# Design review of a minibinder against a DUF4348 domain-containing protein

The target is a DUF4348 domain-containing protein from Flavobacteriaceae.

Target sequence: MKNILSVIILLFLSCKKANNLEYKVSTEKTANLVKQQKSSKEDFNNFFVKFSNDSIFQKDRVKDTLYLHNLVEIDKFEVLKFTKEDISYMDFRDDTLAYKKEYDKYRVETVIKEDSTNYSMYGIDNGILLHYVFMRDKQNNEWYLTSIHDYSN

Starting binder sequence: MIDELIELAEGYKDALRDGDDDSASEYAREFLQELIDRGFDREDLDDAFEEIIEEIYLDDDELDEIERLKDILSNKLFSFRRIFGGPPP

Co-folded model of the target and the binder:
Amino acid sequence: MKNILSVIILLFLSCKKANNLEYKVSTEKTANLVKQQKSSKEDFNNFFVKFSNDSIFQKDRVKDTLYLHNLVEIDKFEVLKFTKEDISYMDFRDDTLAYKKEYDKYRVETVIKEDSTNYSMYGIDNGILLHYVFMRDKQNNEWYLTSIHDYSN
Amino acid sequence: MIDELIELAEGYKDALRDGDDDSASEYAREFLQELIDRGFDREDLDDAFEEIIEEIYLDDDELDEIERLKDILSNKLFSFRRIFGGPPP
């Protein structure tokens, strides 16, 4: 009970500090962030190689809150919230060979836009349908996984 | 162990017969959770459904509905294991 109450109080204090800090830091932070964001935009393909092969890097590049959009029945969706600590390593390494599998065949498609990328898995003769949505962070130009859409049915 | 899965499959079938799509969805979700809790892979799912079909007397329409349940569960089991996957490399 004391730990729960302490967490609630800290969250309120963090919001107040964030508001006050946002007021002051927003002015100075914008100037400093512009200087820091002169670095080049991260290439998605290079990012995705690291994201796929390094579990520590992967965890660092999942947003603190990850949204799962889950199709639970025909035309009925739920949205689940997970922290990055709730997920395990997601293995993308063999996806390009998945069309050869005996079961659960799928193909992948990556659509890269300037500040968003959809990595999609389409089932072959099955109902697998997954979309991984990556967004570029405007402050540091780095790619992050922000949501997963599971439309499998 | 398999008795519980048989009961869930019967519940799914009975709910669809009654036109109760909400209950059918709940049975399917419970079935999926049980597969996850037991660590079933695709072969385990296939084996379980072979036994379910042998233990439950199903007419042709009911068999189609059970095969649809199996297809739905196989797709969702894949996506769950994919998203909440195995240990790091």
């Amino acid at each position: 009970m004391k730990n729960i109450l302490s967490v609630i109080i800290l969250l309120f204090l963090s919001c107040k500090k964030a508001n006050n800090l946002e007021y002051k830091v927003s002015t100075e932070k914008t100037a400093n962030l512009v200087k820091q964001q002169k670095s080049s935009k991260e290439d998605f393909n290079n990012f995705f190689v690291k994201f796929s092969n390094d579990s520590i890097f992967q965890k660092d590049r999942v947003k603190d809150t990850l949204y799962l959009h889950n199709l639970v029945e025909i035309d009925k969706f739920e949205v689940l919230k997970f922290t990055k600590e709730d997920i395990s390593y997601m293995d993308f390494r063999d996806d390009t060979l998945a069309y050869k599998k005996e079961y659960d065949k799928y193909r992948v498609e990556t659509v890269i836009k300037e500040d968003s990328t959809n990595y999609s898995m389409y089932g072959i003769d099955n109902g697998i349908l997954l979309h991984y949505v990556f967004m570029r962070d405007k402050q540091n130009n780095e790619w992050y996984l922000t949501s997963i859409h599971d439309y499998s049915n | 162990m398999i008795d519980e899965l048989i009961e869930l499959a019967e519940g799914y079938k009975d709910a669809l017969r009654d036109g109760d799509d909400d209950s059918a969805s709940e049975y399917a979700r419970e079935f999926l959770q049980e597969l996850i809790d037991r660590g079933f892979d695709r072969e385990d799912l296939d084996d379980a459904f072979e036994e379910i079909i042998e233990e439950i007397y199903l007419d042709d329409d009911e068999l189609d509905e059970i095969e649809r349940l199996k297809d739905i569960l196989s797709n969702k089991l894949f996506s769950f294991r994919r998203i909440f996957g195995g240990p790091p490399p």

All structures and binding outcomes here are a model's predictions, and none comes from an experiment.

## Helix 4 and the target's aspartates

The first candidate puts methionine in place of Lys76 and aspartate in place of Ser79, on the binder's helix 4. In the starting design, which is the initial reference, Lys76 forms a salt bridge with target Asp150 and hydrogen-bonds to Asn70 and the backbone of Leu71 and Ser152. Ser79 rests on target Leu130 and also bonds to Asp150.

The pair is predicted to be severely deleterious, and the model cannot place the binder reliably. Removing a positive charge and adding a negative one beside Asp150 probably turns attraction into repulsion.

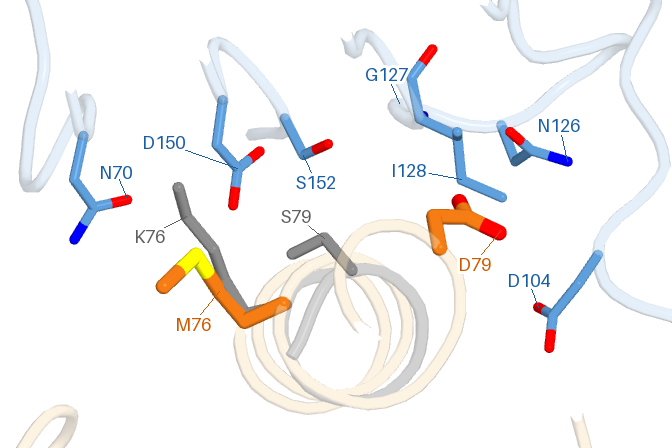
Met76 and Asp79, overlaid on the reference pose near target Asn70, Asp150 and Ser152, with old side chains gray, new ones orange and target residues blue. These views use one predicted model apiece and draw its polar contacts as dashes; the discussion ignores those that don't recur across predictions.

Another candidate has glutamine in place of Lys76 and aspartate in place of Arg42, a helix 3 residue that lies against target Tyr103 and pairs with Asp104. Predicted affinity decreases. The binder shifts, Asp42 finds no stable partner, and Gln76 only leans on target Asn70. The lost salt bridges are the likely cause.

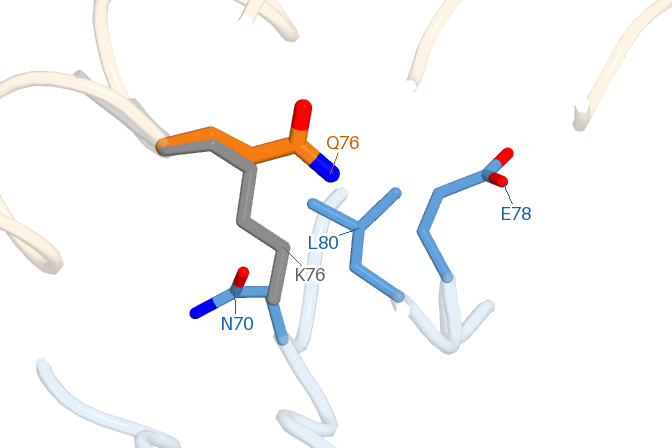
Glutamine in place of Lys76 near target Asn70, Glu78 and Leu80, with the reference overlaid on the new pose.

Next come asparagine in place of Arg82 and arginine in place of Ile83. Arg82 runs along target Phe92, Met121 and Leu130, forms a salt bridge with Asp95, and bonds to Tyr132 and the Asp91 backbone. Ile83 meets target Ile148. The modelled interface deteriorates sharply, leaving no dependable pose. Asparagine is probably too short to reach Asp95, while arginine brings charge to a hydrophobic patch.

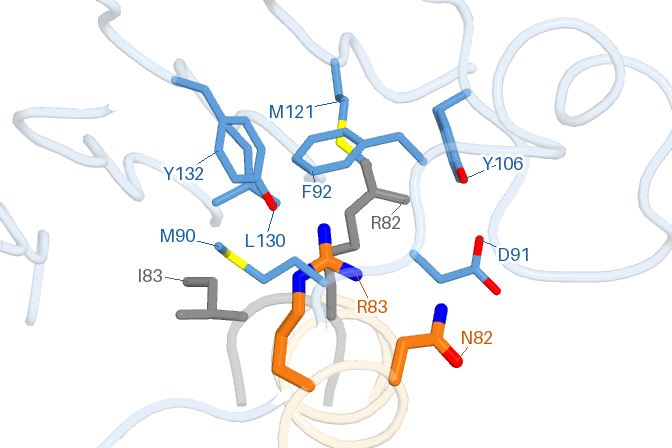
Asn82 and Arg83, overlaid on the reference pose near target Phe92, Met121, Leu130 and Tyr132.

## The rim and the C-terminal tail

One candidate combines glutamate in place of Asp22, phenylalanine in place of Ala48, aspartate in place of Glu65 and serine in place of Gly86. Asp22 sits near the like-charged target Glu73, Gly86 grazes target Ser88 and Tyr89, and the others make no lasting contact.

The set is predicted to be harmful. None of the new residues engages the target, although binder Phe84 gains a backbone hydrogen bond to target Ser88. The contacts do not explain the decline.

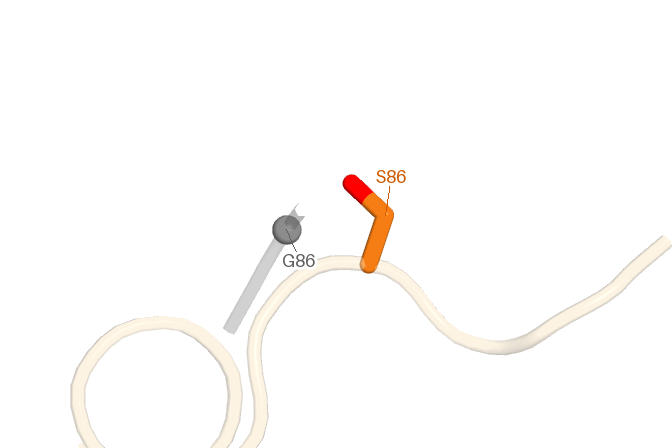
Serine in place of Gly86, with the reference overlaid on the new pose and no target residue near enough to draw.

Aspartate in place of Ser74 is tried with isoleucine in place of Pro89. Ser74 brushes target Asp104, and the proline lies on target Tyr89. The modelled interface deteriorates. The shifted binder gains hydrogen bonds to target Ser88, but Ile89 leaves the tyrosine and Asp74 sits close to Asp104. Repulsion and lost ring packing may outweigh the gains.

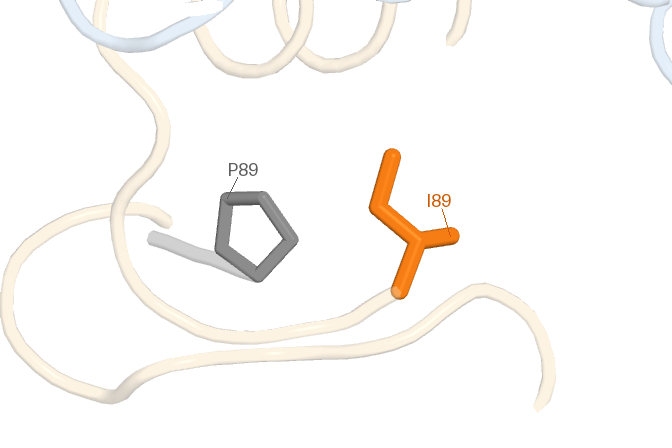
Isoleucine in place of Pro89, with the reference overlaid on the new pose and no target residue in range.

## Binder position 82 and its surroundings

This candidate carries phenylalanine in place of Arg68, histidine in place of Ser74, valine in place of Arg82 and leucine in place of Pro88. Arg82 is firmly engaged around target Asp95, whereas Ser74 and Pro88 only skim target Asp104 and Tyr89, and Arg68 has no regular partner.

Together they are predicted to be deleterious. The pose moves, Val82 scarcely reaches target Met121, Leu130 and Tyr132, and the other new residues hold no contact. A short, neutral side chain seems a poor substitute for a long cation here.

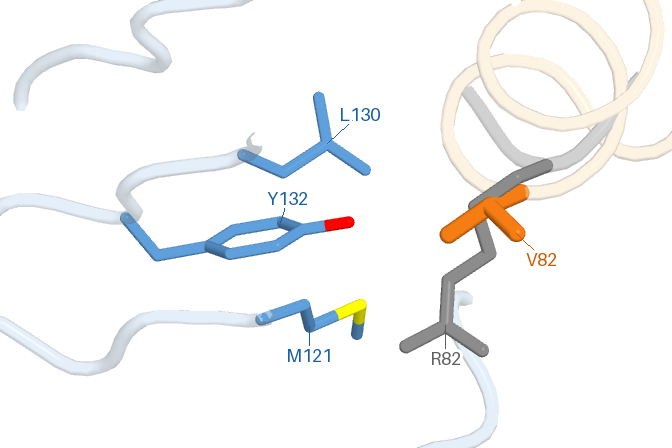
Valine in place of Arg82 near target Met121, Leu130 and Tyr132, with the reference overlaid on the new pose.

Lysine in place of Arg82 alters the same partner of target Asp95, and comes with serine in place of Pro87, which lightly touches target Tyr89. Predicted affinity increases, and this candidate becomes the reference.

Lys82 keeps the salt bridge, the bond to target Asp91 and the packing against Met121 and Leu130, and it bonds to Tyr106 instead of Tyr132. Ser87 makes only glancing contact, but its neighbours settle in: Phe84 and Gly86 form backbone hydrogen bonds to target Ser88 and Tyr89, and Pro88 rests on that tyrosine. The gain could come from the lysine, a more flexible tail, or both.

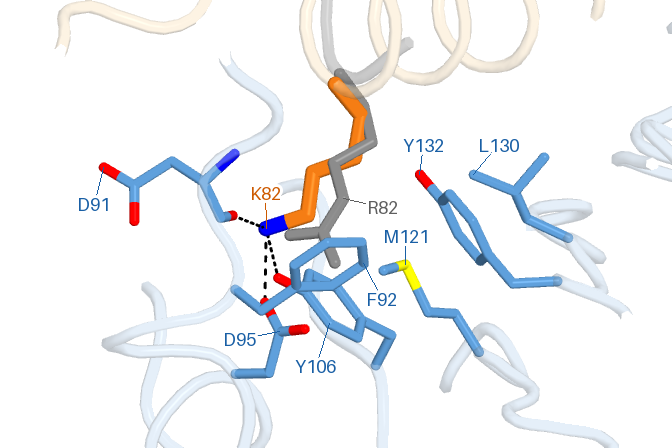
Lysine in place of Arg82 among target Asp91, Asp95, Tyr106, Met121 and Leu130.

On this background, a candidate puts aspartate in place of Ser79, now bonded to target Asp150 and Ser152, and tyrosine in place of the salt-bridging Lys82. The mutations are predicted to be harmful. In a shifted pose, Tyr82 fits against target Phe92, Met121 and Tyr132 but offers Asp95 a hydrogen bond without a countercharge. Asp79 presses against the like-charged Asp150. Poorer charge matching at both sites is a plausible reason.

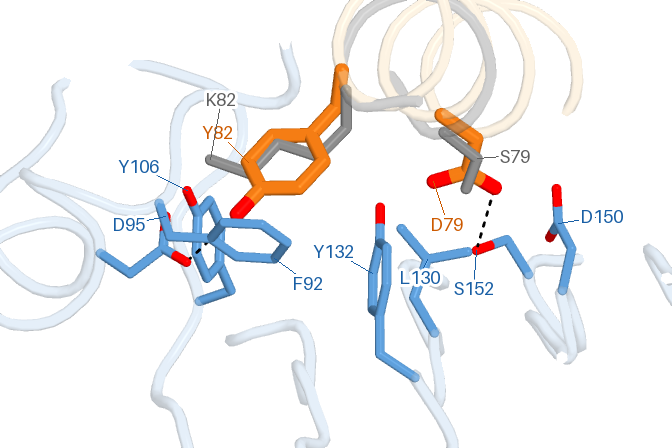
Tyrosine in place of Lys82 and aspartate in place of Ser79, with target Phe92, Asp95, Asp150 and Ser152.

## The patch around target Asp104

Alanine in place of Arg68, glutamate in place of Phe78, lysine in place of Ile83 and arginine in place of Gly85 arrive together. Phe78 covers target Asp104, Tyr106, Met121 and Ile128, and Ile83 contacts target Ile148. Arg68 and Gly85 touch the target only faintly.

Predicted affinity decreases steeply, and no reliable binding mode emerges. Charges at the hydrophobic positions 78 and 83 are the likeliest cause, since they are costly to bury and Glu78 would also face Asp104.

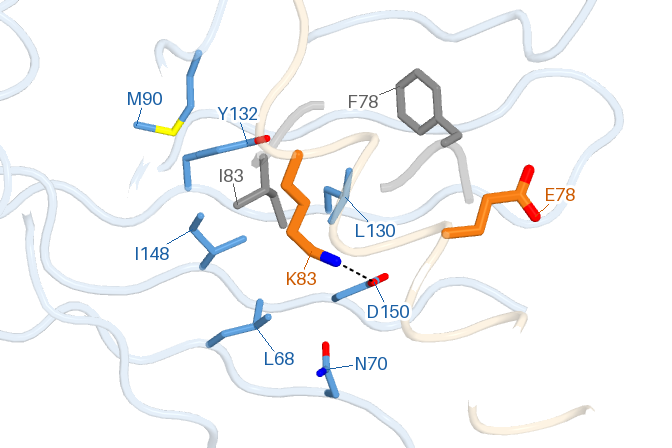
Lysine in place of Ile83 and glutamate in place of Phe78, with target Met90, Leu130, Tyr132 and Ile148.

A further candidate has glutamate in place of Asp22, asparagine in place of Asp46, alanine in place of Phe78 and leucine in place of Arg81. Phe78 spans the patch from target Asp104 to Ile128, while Asp46 and Arg81 lack stable target contacts. Asp22 now forms a salt bridge with the target's own Lys76.

The combination is predicted to be beneficial and is carried forward as the reference. The binder repositions, with Ala78 still against target Asp104 and Ile128 and binder Ile83 now reaching target Leu130, though hydrogen bonds to target Asn70 and Ser152 are lost. The smaller side chain may let helix 4 seat differently, but its effect is not isolated.

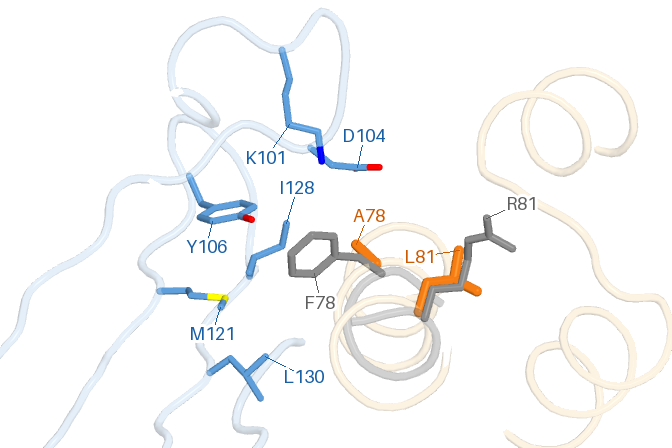
Alanine in place of Phe78 and leucine in place of Arg81, near target Asp104, Tyr106, Met121 and Ile128.

Lysine in place of Arg29 is then paired with aspartate in place of Arg42. Arg29 grazes target Val72, and Arg42 retains its contacts with target Tyr103 and Asp104. The modelled interface deteriorates greatly. Lys29 holds no contact, Asp42 lies against Asp104, and the displaced binder loses Ile83's packing on target Leu130. Both candidates with Asp42 fare worse, which suggests that this patch prefers a positive partner.

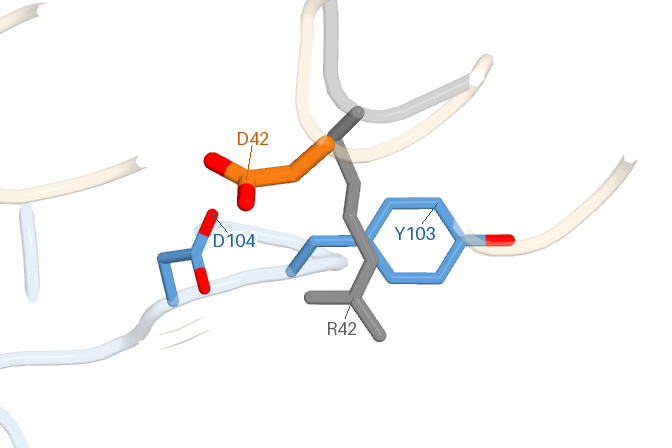
Aspartate in place of Arg42 beside target Tyr103 and Asp104.

## Helix 2 and the length of helix 4

The next mutations are tryptophan in place of Ser25, which touches target Glu73, and alanine in place of Ile83, which sits against target Leu130 and Ile148. They are predicted to be strongly deleterious. Trp25 keeps contact with Glu73, but Ala83 hardly reaches its surroundings. An underfilled hydrophobic site is the likely problem, although the tryptophan may contribute.

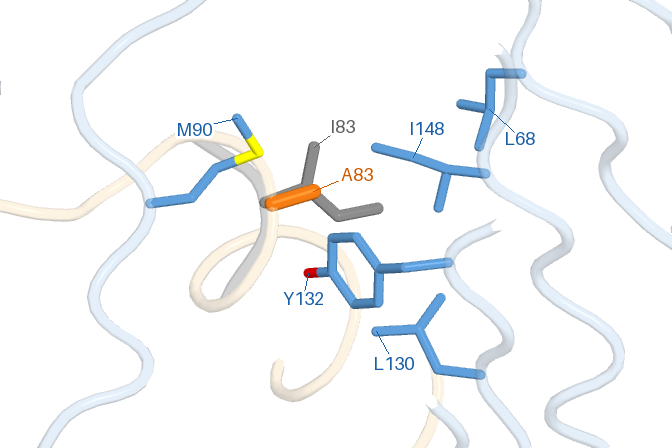
Alanine in place of Ile83 among target Leu68, Met90, Leu130, Tyr132 and Ile148.

Another set puts glutamine in place of Arg68, alanine in place of Ile72, arginine in place of Lys82 and alanine in place of Pro89. Ile72 and, faintly, Arg68 contact target Asn153. Lys82 pairs with target Asp95, and Pro89 lies on target Tyr89 and Arg93.

A large decrease in predicted affinity follows. Arg82 preserves the salt bridge, but the pose shifts, Ala72 only brushes Asn153, and the binder loses its hold on target Ser88 and Tyr89. Those losses seem a likelier explanation than the arginine itself.

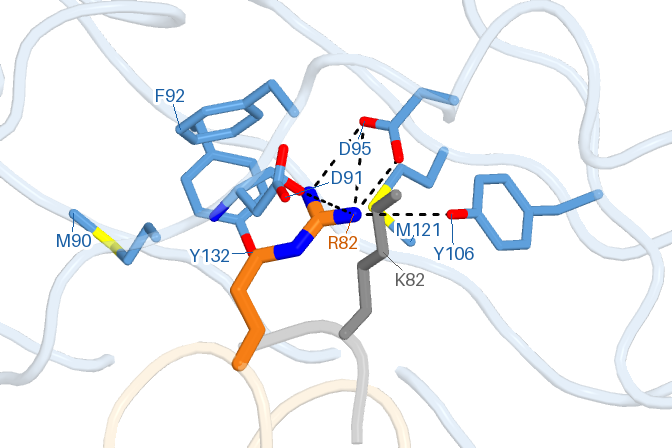
Arginine in place of Lys82 with target Met90, Asp91, Phe92, Asp95 and Tyr106.

## The strands around target Val72 and Asp150

Here a candidate has glutamine in place of Arg29, phenylalanine in place of Ile72 and alanine in place of Ser79. The old residues respectively skim target Val72, rest on Asn153 and hydrogen-bond to Asp150. The modelled interface improves, and all three mutations enter the reference.

Gln29 lies against Val72 and bonds to its backbone, Phe72 stays on Asn153, and Ala79 meets target Leu130. Binder Ser25 and Lys76 also gain hydrogen bonds to target Glu73 and Asn70. Better anchoring of helix 2 may account for part of the gain, and the Ser79 hydroxyl appears dispensable.

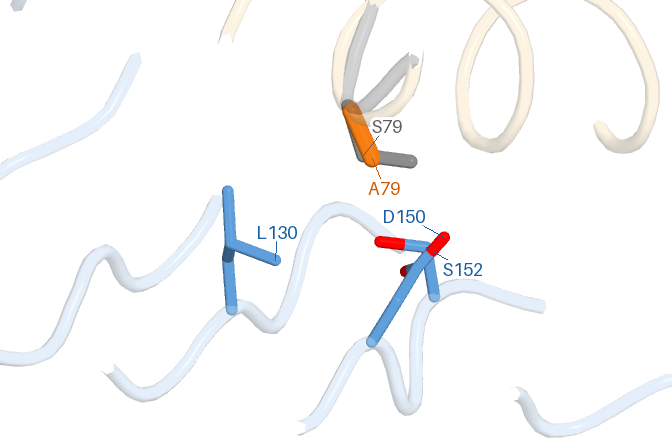
Alanine in place of Ser79 near target Leu130, Asp150 and Ser152.

Serine in place of Asn46, arginine in place of Lys76 and leucine in place of Gly85 make up the following candidate. Asn46 just reaches target Tyr103, Gly85 has no stable contact, and Lys76 links target Asn70, Leu71, Asp150 and Ser152.

The set is predicted to be very harmful. Arg76 keeps the salt bridge and backbone bonds but not the bond to Asn70, and binder Gln29 loses its bond to target Val72. Ser46 and Leu85 engage nothing steadily. The bulkier arginine may disturb the fit, but these modest contact changes do not fully explain so large a drop.

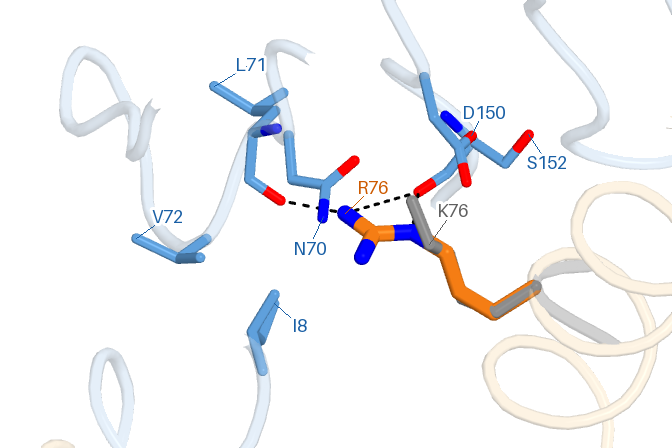
Arginine in place of Lys76 near target Asn70, Leu71, Val72, Asp150 and Ser152, with the reference overlaid on the new pose.

## The whole interface

The best design is the last reference, predicted to be far better than the start. It carries forward Glu22, Gln29, Asn46, Phe72, Ala78, Ala79, Leu81, Lys82 and Ser87.

Final binder sequence: MIDELIELAEGYKDALRDGDDESASEYAQEFLQELIDRGFDREDLNDAFEEIIEEIYLDDDELDEIERLKDFLSNKLAAFLKIFGGSPP

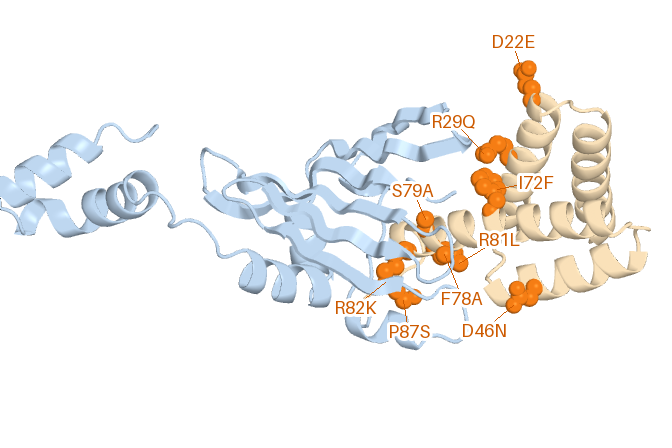
The final complex, with the target pale blue, the binder pale orange and side chains that differ from the start as orange spheres.

Every candidate combines mutations, so preferences at single positions are inferences. The predictions favor a binder built around helix 4, with positive side chains facing the target's aspartates: Lys76 for Asp150, Lys82 for Asp95 and, from helix 3, Arg42 for Asp104. Arginine can form the salt bridges at 76 and 82, but the better designs use lysine.

They also favor hydrophobic bulk at binder Ile83, against target Leu130 and Ile148, while alanine suffices at 78 and 79. At the edges, the favored design has Gln29 bonding to the backbone of target Val72, a large hydrophobic residue at 72, and a tail that keeps Gly86, Pro88 and Pro89 along target Tyr89. Binder Asn75 bonds to the target backbone and Phe84 lies against target Leu68, Phe82 and Ile87, though alternatives to both are untested.

The predictions disfavor acidic residues at binder positions 42, 74, 78 and 79, loss of the positive charge at 76 or 82, a charged or tiny side chain at 83, and mutations that loosen the tail.